# Side-chain replacements in a minibinder against an HTH hxlR-type protein

The site on this HTH hxlR-type domain-containing protein posed a problem of mixed chemistry. Its largely helical surface set glycine, alanine and leucine among acidic, basic and hydroxyl-bearing side chains, so a binder had to cover nonpolar patches while accommodating the polar groups beside them.

Target sequence: MRTVVDGDDRRWVLLKQSSESSRVRDPETGEETFRPNDDLEPAGGESPFEALARAVPGPARRILRACHEDWQVGLLVSLADDGPRPVRALLGESAACESDFLGAVTELRAAGLLAETTVAGERAYELTDAGRDGVDALRQTD

Starting minibinder, 83 residues: SNWAGVMTLEQVKILRDGLEAAMGLSPEEKERFKGYMIRAFRRFQDEDADAAADKMEGMSFDDMLTYAFDLLDEIEREIRRAA

Here is the predicted structure of the unmutated complex.
Amino acid sequence: MRTVVDGDDRRWVLLKQSSESSRVRDPETGEETFRPNDDLEPAGGESPFEALARAVPGPARRILRACHEDWQVGLLVSLADDGPRPVRALLGESAACESDFLGAVTELRAAGLLAETTVAGERAYELTDAGRDGVDALRQTD
Amino acid sequence: SNWAGVMTLEQVKILRDGLEAAMGLSPEEKERFKGYMIRAFRRFQDEDADAAADKMEGMSFDDMLTYAFDLLDEIEREIRRAA
């Protein structure tokens, strides 16, 4: 597999090259079609695996890069299910020591997945729109 | 790339707040937090942020604090100049 570009600057994953045309796939939609070889040029800079990753929604990819352990994923799922929750409750329910909790939350906030808020007068966290979209994408049935 | 295209003022504040909170940690906890800070910079997927992360990997926690606070101050100034 290689990444190629057509005359309209669209990027494709080259699946199979034949003598006059090639079977190509849109990495985002999975659409496959045939393009004349003369319309295709090698694309630099992006591997086929980087192109194919765009089939996964950006917010979900952000979660995959920002979470390193199950409890961090569980933190996001808890907020998706229960809405905003106080920091003390989240820390007390995590298996993490305070430094891992602080570090993970700092990373998740900087990634745009969590936001600070207030619940009943206490510091709390909630999912951002991107965080909710990412959790929903990862939990999609079918 | 320049920092105005890499992160927002809100992300600068988030990172600064994390560094400030980490100052109260024990020595072992500070070293663990340094790892999270390094990964936070790499999440921007930018060559300047990666270079900063590379530098922080080689530092003690105290040196990383000084470097990161100074860097975040510079980043904030660059973002505000670009506004």
């Amino acid at each position: 597999m290689r990444t190629v570009v057509d005359g309209d600057d669209r990027r494709w994953v080259l699946l199979k090259q034949s003598s006059e045309s090639s079977r190509v796939r849109d990495p985002e939609t999975g659409e496959e079609t045939f393009r004349p070889n003369d319309d295709l040029e090698p694309a630099g800079g992006e591997s086929p695996f980087e192109a194919l990753a765009r089939a996964v929604p950006g917010p979900a990819r952000r979660i995959l890069r920002a979470c390193h352990e199950d409890w961090q994923v569980g933190l996001l799922v808890s907020l998706a299910d229960d809405g905003p929750r106080p920091v003390r409750a989240l820390l007390g329910e995590s298996a993490a020591c305070e430094s891992d909790f602080l570090g993970a939350v700092t990373e998740l906030r900087a990634a745009g997945l969590l936001a600070e808020t207030t619940v009943a007068g206490e510091r709390a966290y909630e999912l951002t729109d991107a965080g909710r979209d990412g959790v929903d994408a990862l939990r999609q049935t079918d | 790339s320049n920092w105005a295209g890499v992160m927002t003022l809100e992300q600068v504040k988030i990172l600064r707040d994390g560094l400030e909170a980490a100052m109260g940690l024990s020595p072992e906890e500070k070293e663990r937090f340094k790892g999270y800070m390094i990964r936070a910079f790499r999440r921007f997927q930018d060559e300047d942020a990666d270079a900063a992360a590379d530098k922080m990997e080689g530092m003690s926690f105290d040196d990383m604090l000084t470097y990161a606070f100074d860097l975040l101050d510079e980043i904030e100034r660059e973002i505000r100049r670009a506004a």

All structures and effects on binding described here were computed, not measured in an experiment. A script chose the replacements, and each trial was built on and compared with the current lead, the best design up to that point. Replacements always refer to the binder.

## 1. D17E

D17E, in the binder's first helix, came out ahead of the starting design in the prediction. The aspartate had no lasting contact with the target, whereas the glutamate formed a salt bridge with target R109. The extra methylene probably supplied the necessary reach, outweighing the approach to a like charge on target E116. This variant became the current lead.

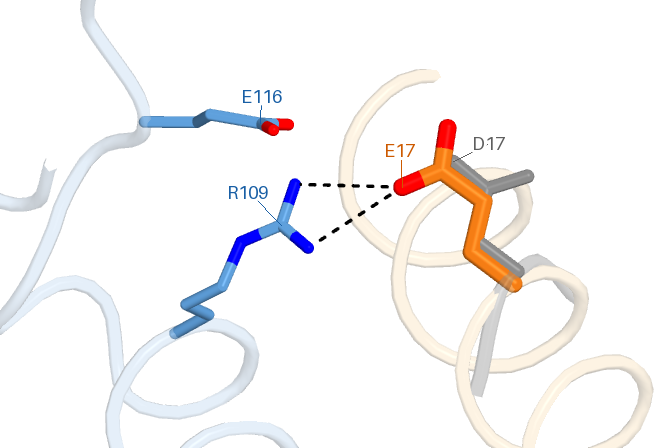
D17E beside target R109 and E116, with the old side chain in gray, the new one in orange and target residues in blue. Here and below, any dashes link polar atoms that lie close in one sampled model; only those that persist from model to model count as bonds in the text.

## 2. Y36K/M37T

Y36K/M37T, in the second helix, fell far behind in the prediction. Binder Y36 had hydrogen-bonded to target D100 and lain against D100, G103 and A104, while binder M37 only grazed target T106. The variant could not be placed reliably on the target, so its contacts were unknown. Losing the aromatic ring was a plausible cause, but this trial did not separate the two replacements.

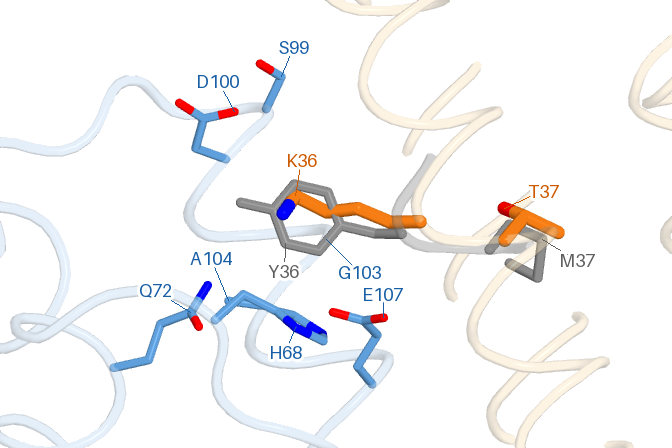
Y36K/M37T with target residues including D100, G103 and A104.

## 3. I14Q/A40R

The prediction put I14Q/A40R behind the current lead. In the first helix, I14 had rested on target R109 and A110; in the variant's shifted pose, Q14 met target R65 instead. In the second helix, R40 kept alanine's contact with target E107, added a salt bridge to it and hydrogen-bonded to target H68. The new polar contacts apparently did not make up for the altered fit, though either replacement could have been responsible.

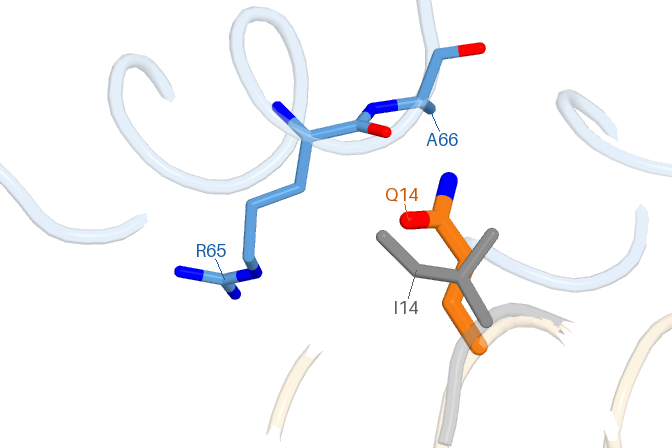
I14Q near target R65 and A66, with the old binder laid onto the new pose.

## 4. F33Y

With F33Y, in the second helix, the design came out ahead in the prediction. Tyrosine preserved the ring's packing against target L102 and G103 and added a hydrogen bond to T106. Binder L25, in a loop, also gained contact with target E98. The hydroxyl seemed to provide a polar partner at no cost to the nonpolar fit, and F33Y was carried forward.

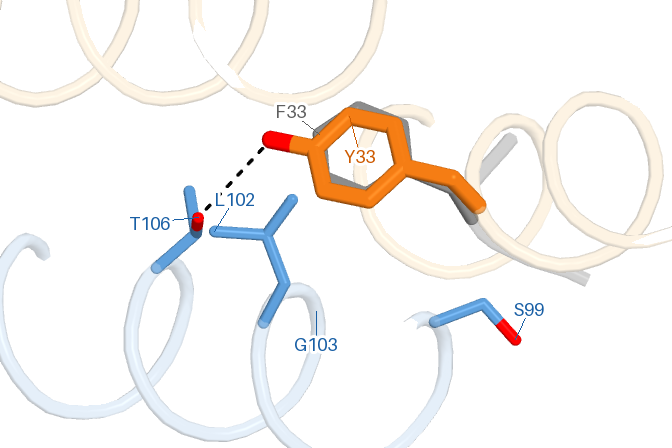
F33Y with target S99, L102, G103 and T106.

## 5. R43N

R43N, further along the second helix, came out far ahead in the prediction and was kept. Arginine had touched target A66 and formed a salt bridge with E107, whereas asparagine hydrogen-bonded to E107. Elsewhere, binder L15 settled against target A110, binder A40 met target E107, and binder Q45 hydrogen-bonded to target R65. Target E98 lost its contact with binder L25 but also its proximity to the like charge of binder E29. The shorter side chain may have let the helices seat better, a gain worth more than the salt bridge.

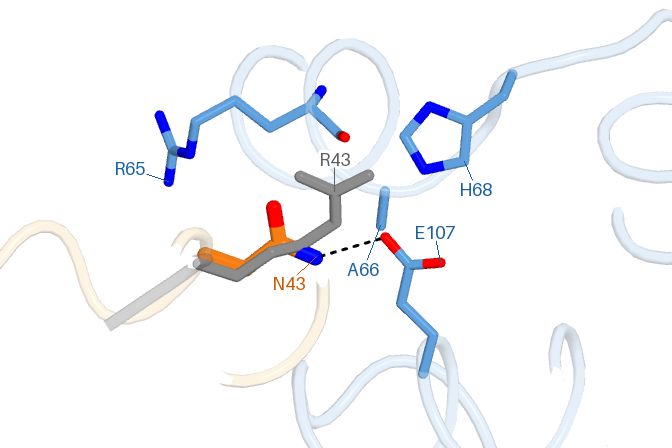
R43N with target R65, A66, H68 and E107.

## 6. R39G/A40E

R39G/A40E left the design far behind in the prediction. Glycine gave up R39's hydrogen bond to target H68 and its salt bridge with E107. E40 hydrogen-bonded to the backbone of target E107, but brought a negative charge beside that acid, where alanine had simply packed. The pose moved, and binder L15, Y36 and Q45 each lost a contact. Both charge repulsion and glycine's tendency to loosen a helix could have contributed.

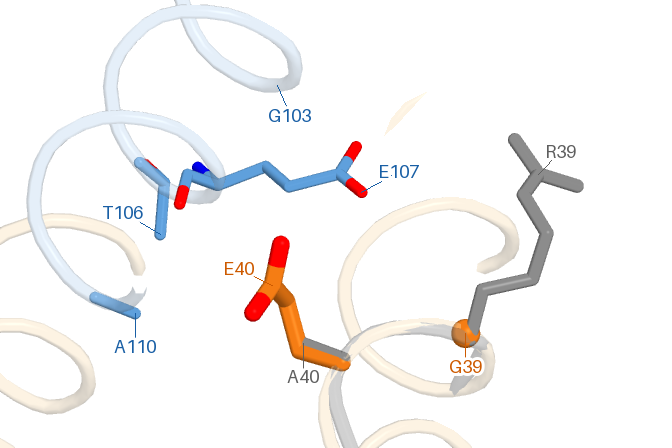
R39G/A40E near target G103, T106, E107 and A110, with the old binder laid onto the new pose.

## 7. A40I

A40I came out behind in the prediction. Isoleucine reached target T106 as well as E107, but binder L15 lost its hold on target A110. Extra bulk here may have disturbed the seating of the neighboring helix, which would also fit the earlier variants containing R40 or E40.

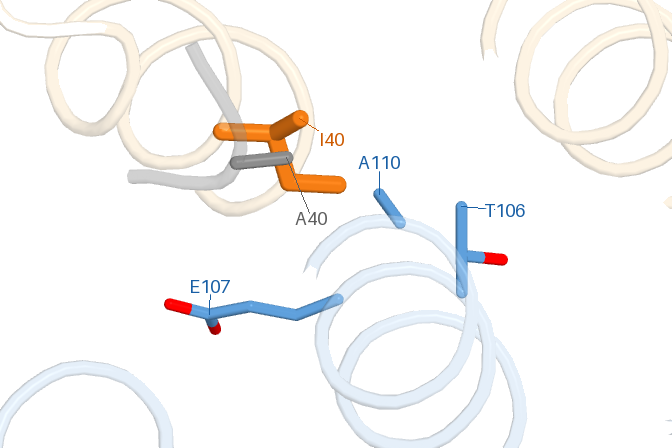
A40I with target T106, E107 and A110.

## 8. L15S

The prediction placed L15S, in the first helix, far behind the current lead. Leucine had leaned on target A110, while serine made no persistent contact. New packing between binder Y33 and target T106 did not compensate. A small polar side chain probably left the alanine poorly covered, and it may also have weakened the binder's own core.

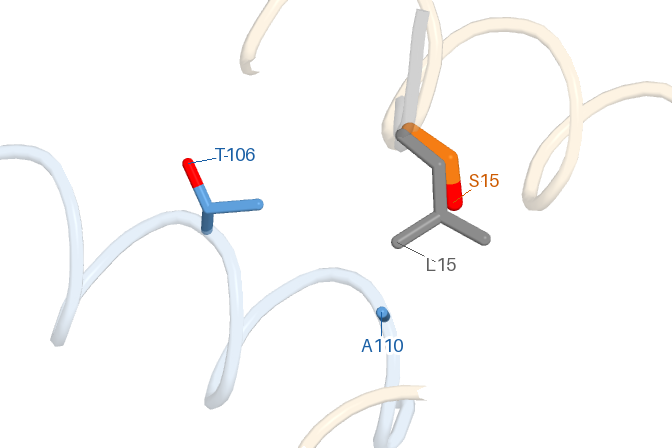
L15S with target T106 and A110.

## 9. A22Y/Y36F

A22Y/Y36F finished far behind in the prediction. In the first helix, A22 had scarcely reached target L102, whereas Y22 lay against L102 and G103 and hydrogen-bonded to the G103 backbone. F36 retained the ring's packing but lost the hydrogen bond to target D100, and binder Y33 lost its bond to target T106. Either the missing hydroxyl or crowding by the new tyrosine could have accounted for the drop.

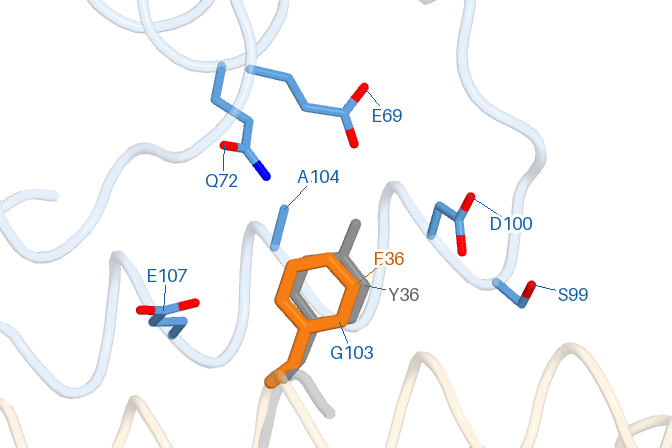
Y36F with target residues including D100, G103 and A104.

## 10. E17D/G18D

With E17D/G18D, in the first helix, the design came out behind in the prediction. Shortening E17 removed its salt bridge with target R109. D18 took over that pairing and hydrogen-bonded to target T106, which glycine had only brushed. Binder Y33 and R39 gained packing, but I14, A21 and A40 lost contacts with target A110, L102 and E107, respectively. Relocating the salt bridge seemed to come at the expense of the surrounding fit.

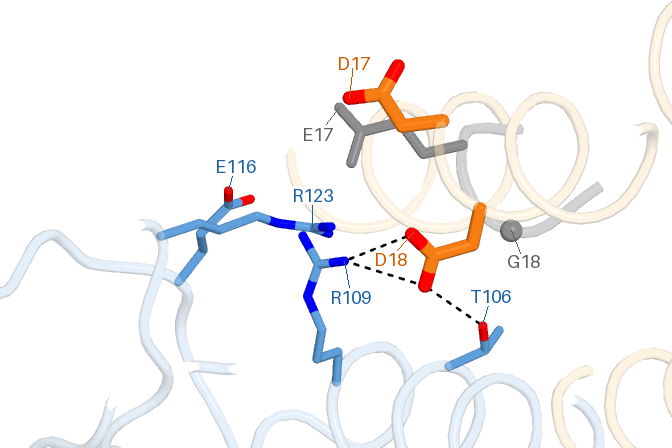
E17D/G18D with target T106, R109, E116 and R123.

## 11. Y36K

Y36K alone came out far behind in the prediction. Lysine touched only target G103, giving up tyrosine's hydrogen bond to D100 and its packing against D100 and A104. No salt bridge with that aspartate appeared. A flexible chain was probably a poor substitute for a broad ring over such small residues, which suggested that Y36K could have sufficed for the setback in trial 2.

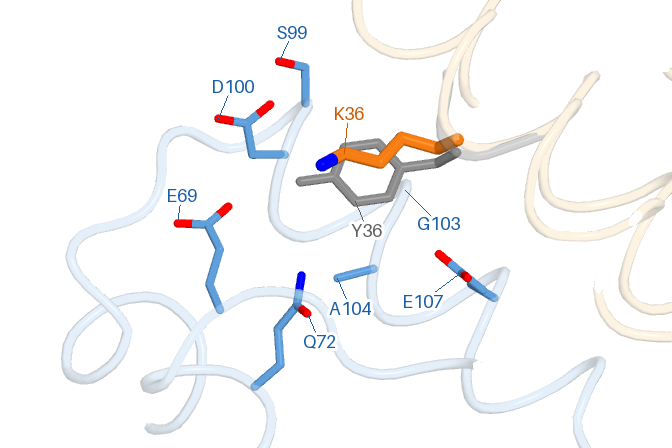
Y36K with target residues including S99, D100, G103 and A104.

## 12. A22I

A22I drew about level with the current lead in the prediction and was not kept. Isoleucine made fuller contact with target L102 than alanine had, but binder A21 lost its own contact with that leucine. One nonpolar contact apparently replaced another, and a new backbone hydrogen bond between binder E29 and target S99 brought no clear net gain.

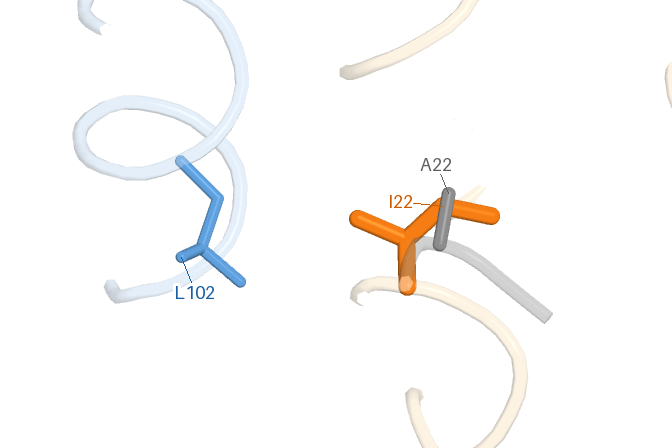
A22I beside target L102.

## 13. A22S

A22S left the prediction essentially unchanged, and alanine stayed. Serine had no stable target contact, but alanine's contact with target L102 had been marginal, so there was probably little to lose.

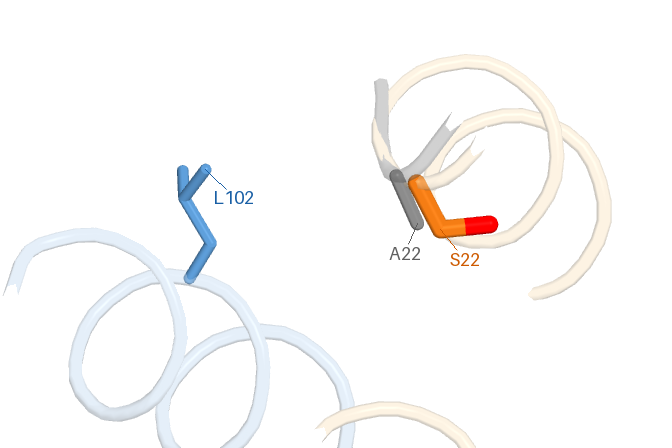
A22S beside target L102.

## 14. Y33E/N43L

In the prediction, Y33E/N43L came out far behind. E33 hydrogen-bonded to the backbone of target G103 but surrendered the ring's packing on L102 and G103 and its bond to T106. L43 exchanged asparagine's hydrogen bond for packing against target R65, A66, E107 and A111. Binder L15 and A40 lost their packing, and Y36 lost its bond to target D100. Both replacements removed interactions that had accompanied earlier gains, so neither could be singled out.

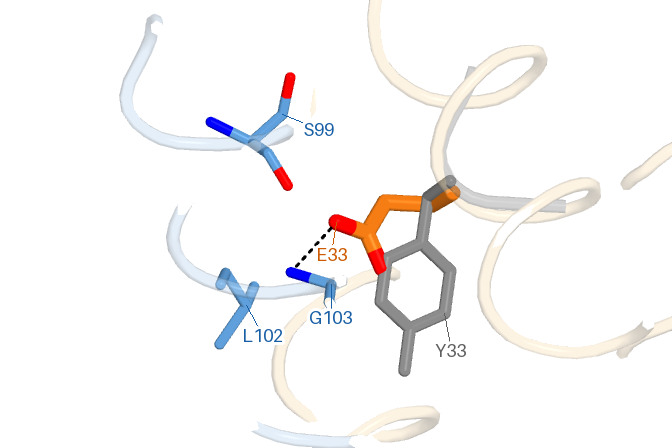
Y33E near target S99, L102 and G103, with the old binder laid onto the new pose.

## 15. R32I/R39Q

R32I/R39Q, in the second helix, moved ahead in the prediction, and both replacements were carried forward. R32 had only skimmed target C97, S99 and D100, whereas isoleucine sat against S99. Q39 rested on target H68 and E107 without arginine's hydrogen bond and salt bridge, and binder Y33 gained packing on target T106. Closer packing may have outweighed the lost polar contacts, although neither replacement was tried alone.

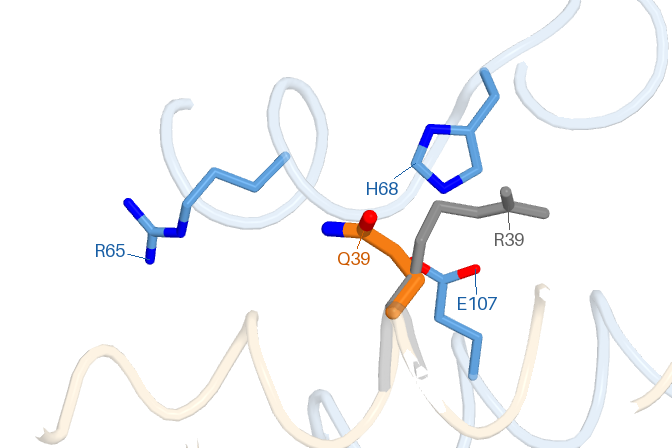
R39Q with target R65, H68 and E107.

## 16. E29R

E29R, early in the second helix, came out behind in the prediction. Both side chains touched target S99. In the current lead, E29 again lay near the like charge of target E98, so reversing its charge might have been expected to help, but arginine formed no salt bridge. The contacts did not explain the result.

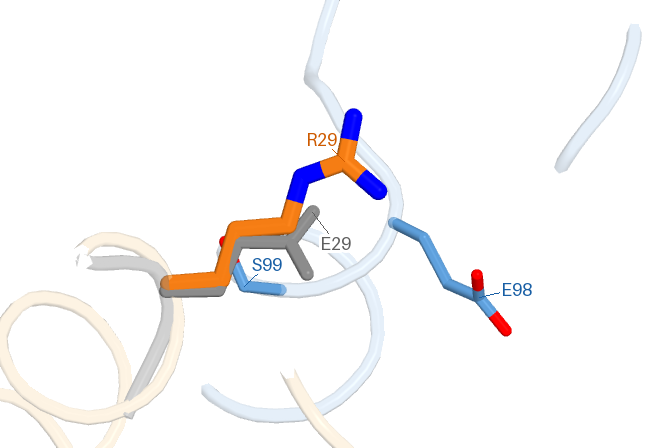
E29R with target E98 and S99.

## 17. I14N/N43W

The prediction put I14N/N43W far behind. N14 kept contact with target R109 and hydrogen-bonded to it, but lost isoleucine's contact with A110. W43 gave up the hydrogen bond to target E107, spread across R62, R65, A110 and A111, and made a backbone hydrogen bond with R65. The binder shifted, and its L15, Q39 and A40 each lost a contact. The bulky indole may have displaced the helices, though the polar replacement at position 14 could also have mattered.

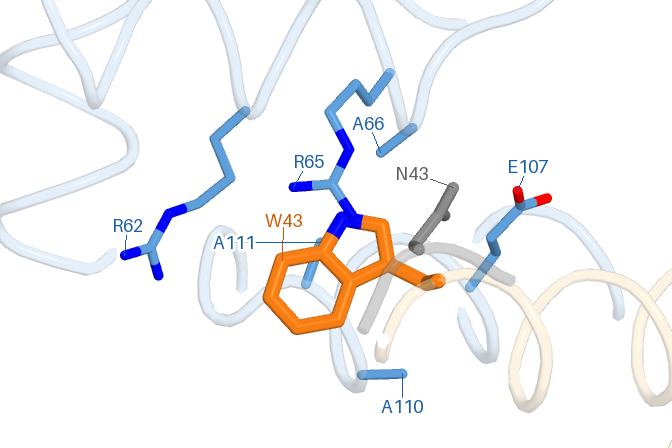
N43W with target R62, R65, A66, E107, A110 and A111.

## The final design

The best design was that of trial 15, carrying D17E/R32I/F33Y/R39Q/R43N. It came out far ahead of the start in the prediction, and its interface was modelled with confidence.

Final sequence: SNWAGVMTLEQVKILREGLEAAMGLSPEEKEIYKGYMIQAFRNFQDEDADAAADKMEGMSFDDMLTYAFDLLDEIEREIRRAA

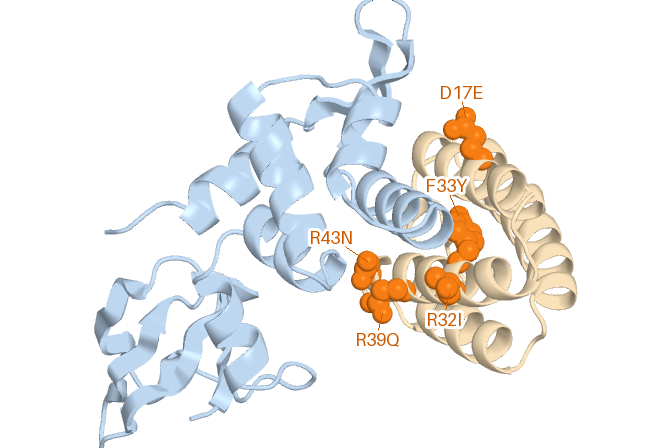
The final complex, with the target in pale blue, the binder in pale orange and side chains that differ from the start as orange spheres.

## What this target wanted from a binder

The predictions favored tyrosines at binder positions 33 and 36, with rings covering the target helix around G103 and hydrogen bonds to T106 and D100. They also favored nonpolar side chains against target A110, clearly so for binder L15 and less certainly for I14, which was only changed in pairs.

Among the polar positions, the predictions preferred glutamate at 17, long enough to reach target R109, and a compact asparagine at 43 to bond with target E107. Alanine suited binder position 40, and I32 and Q39 were favored together. Position 22 tolerated both isoleucine and serine. Binder Q11, A21, L25 and Q45 also made contacts but were never varied.

The predictions disfavored variants that removed either tyrosine, made positions 14 or 15 polar, put bulk at 40 or 43, or placed arginine at 29. Added contacts at one position generally did not improve predicted binding when the fit elsewhere was disturbed.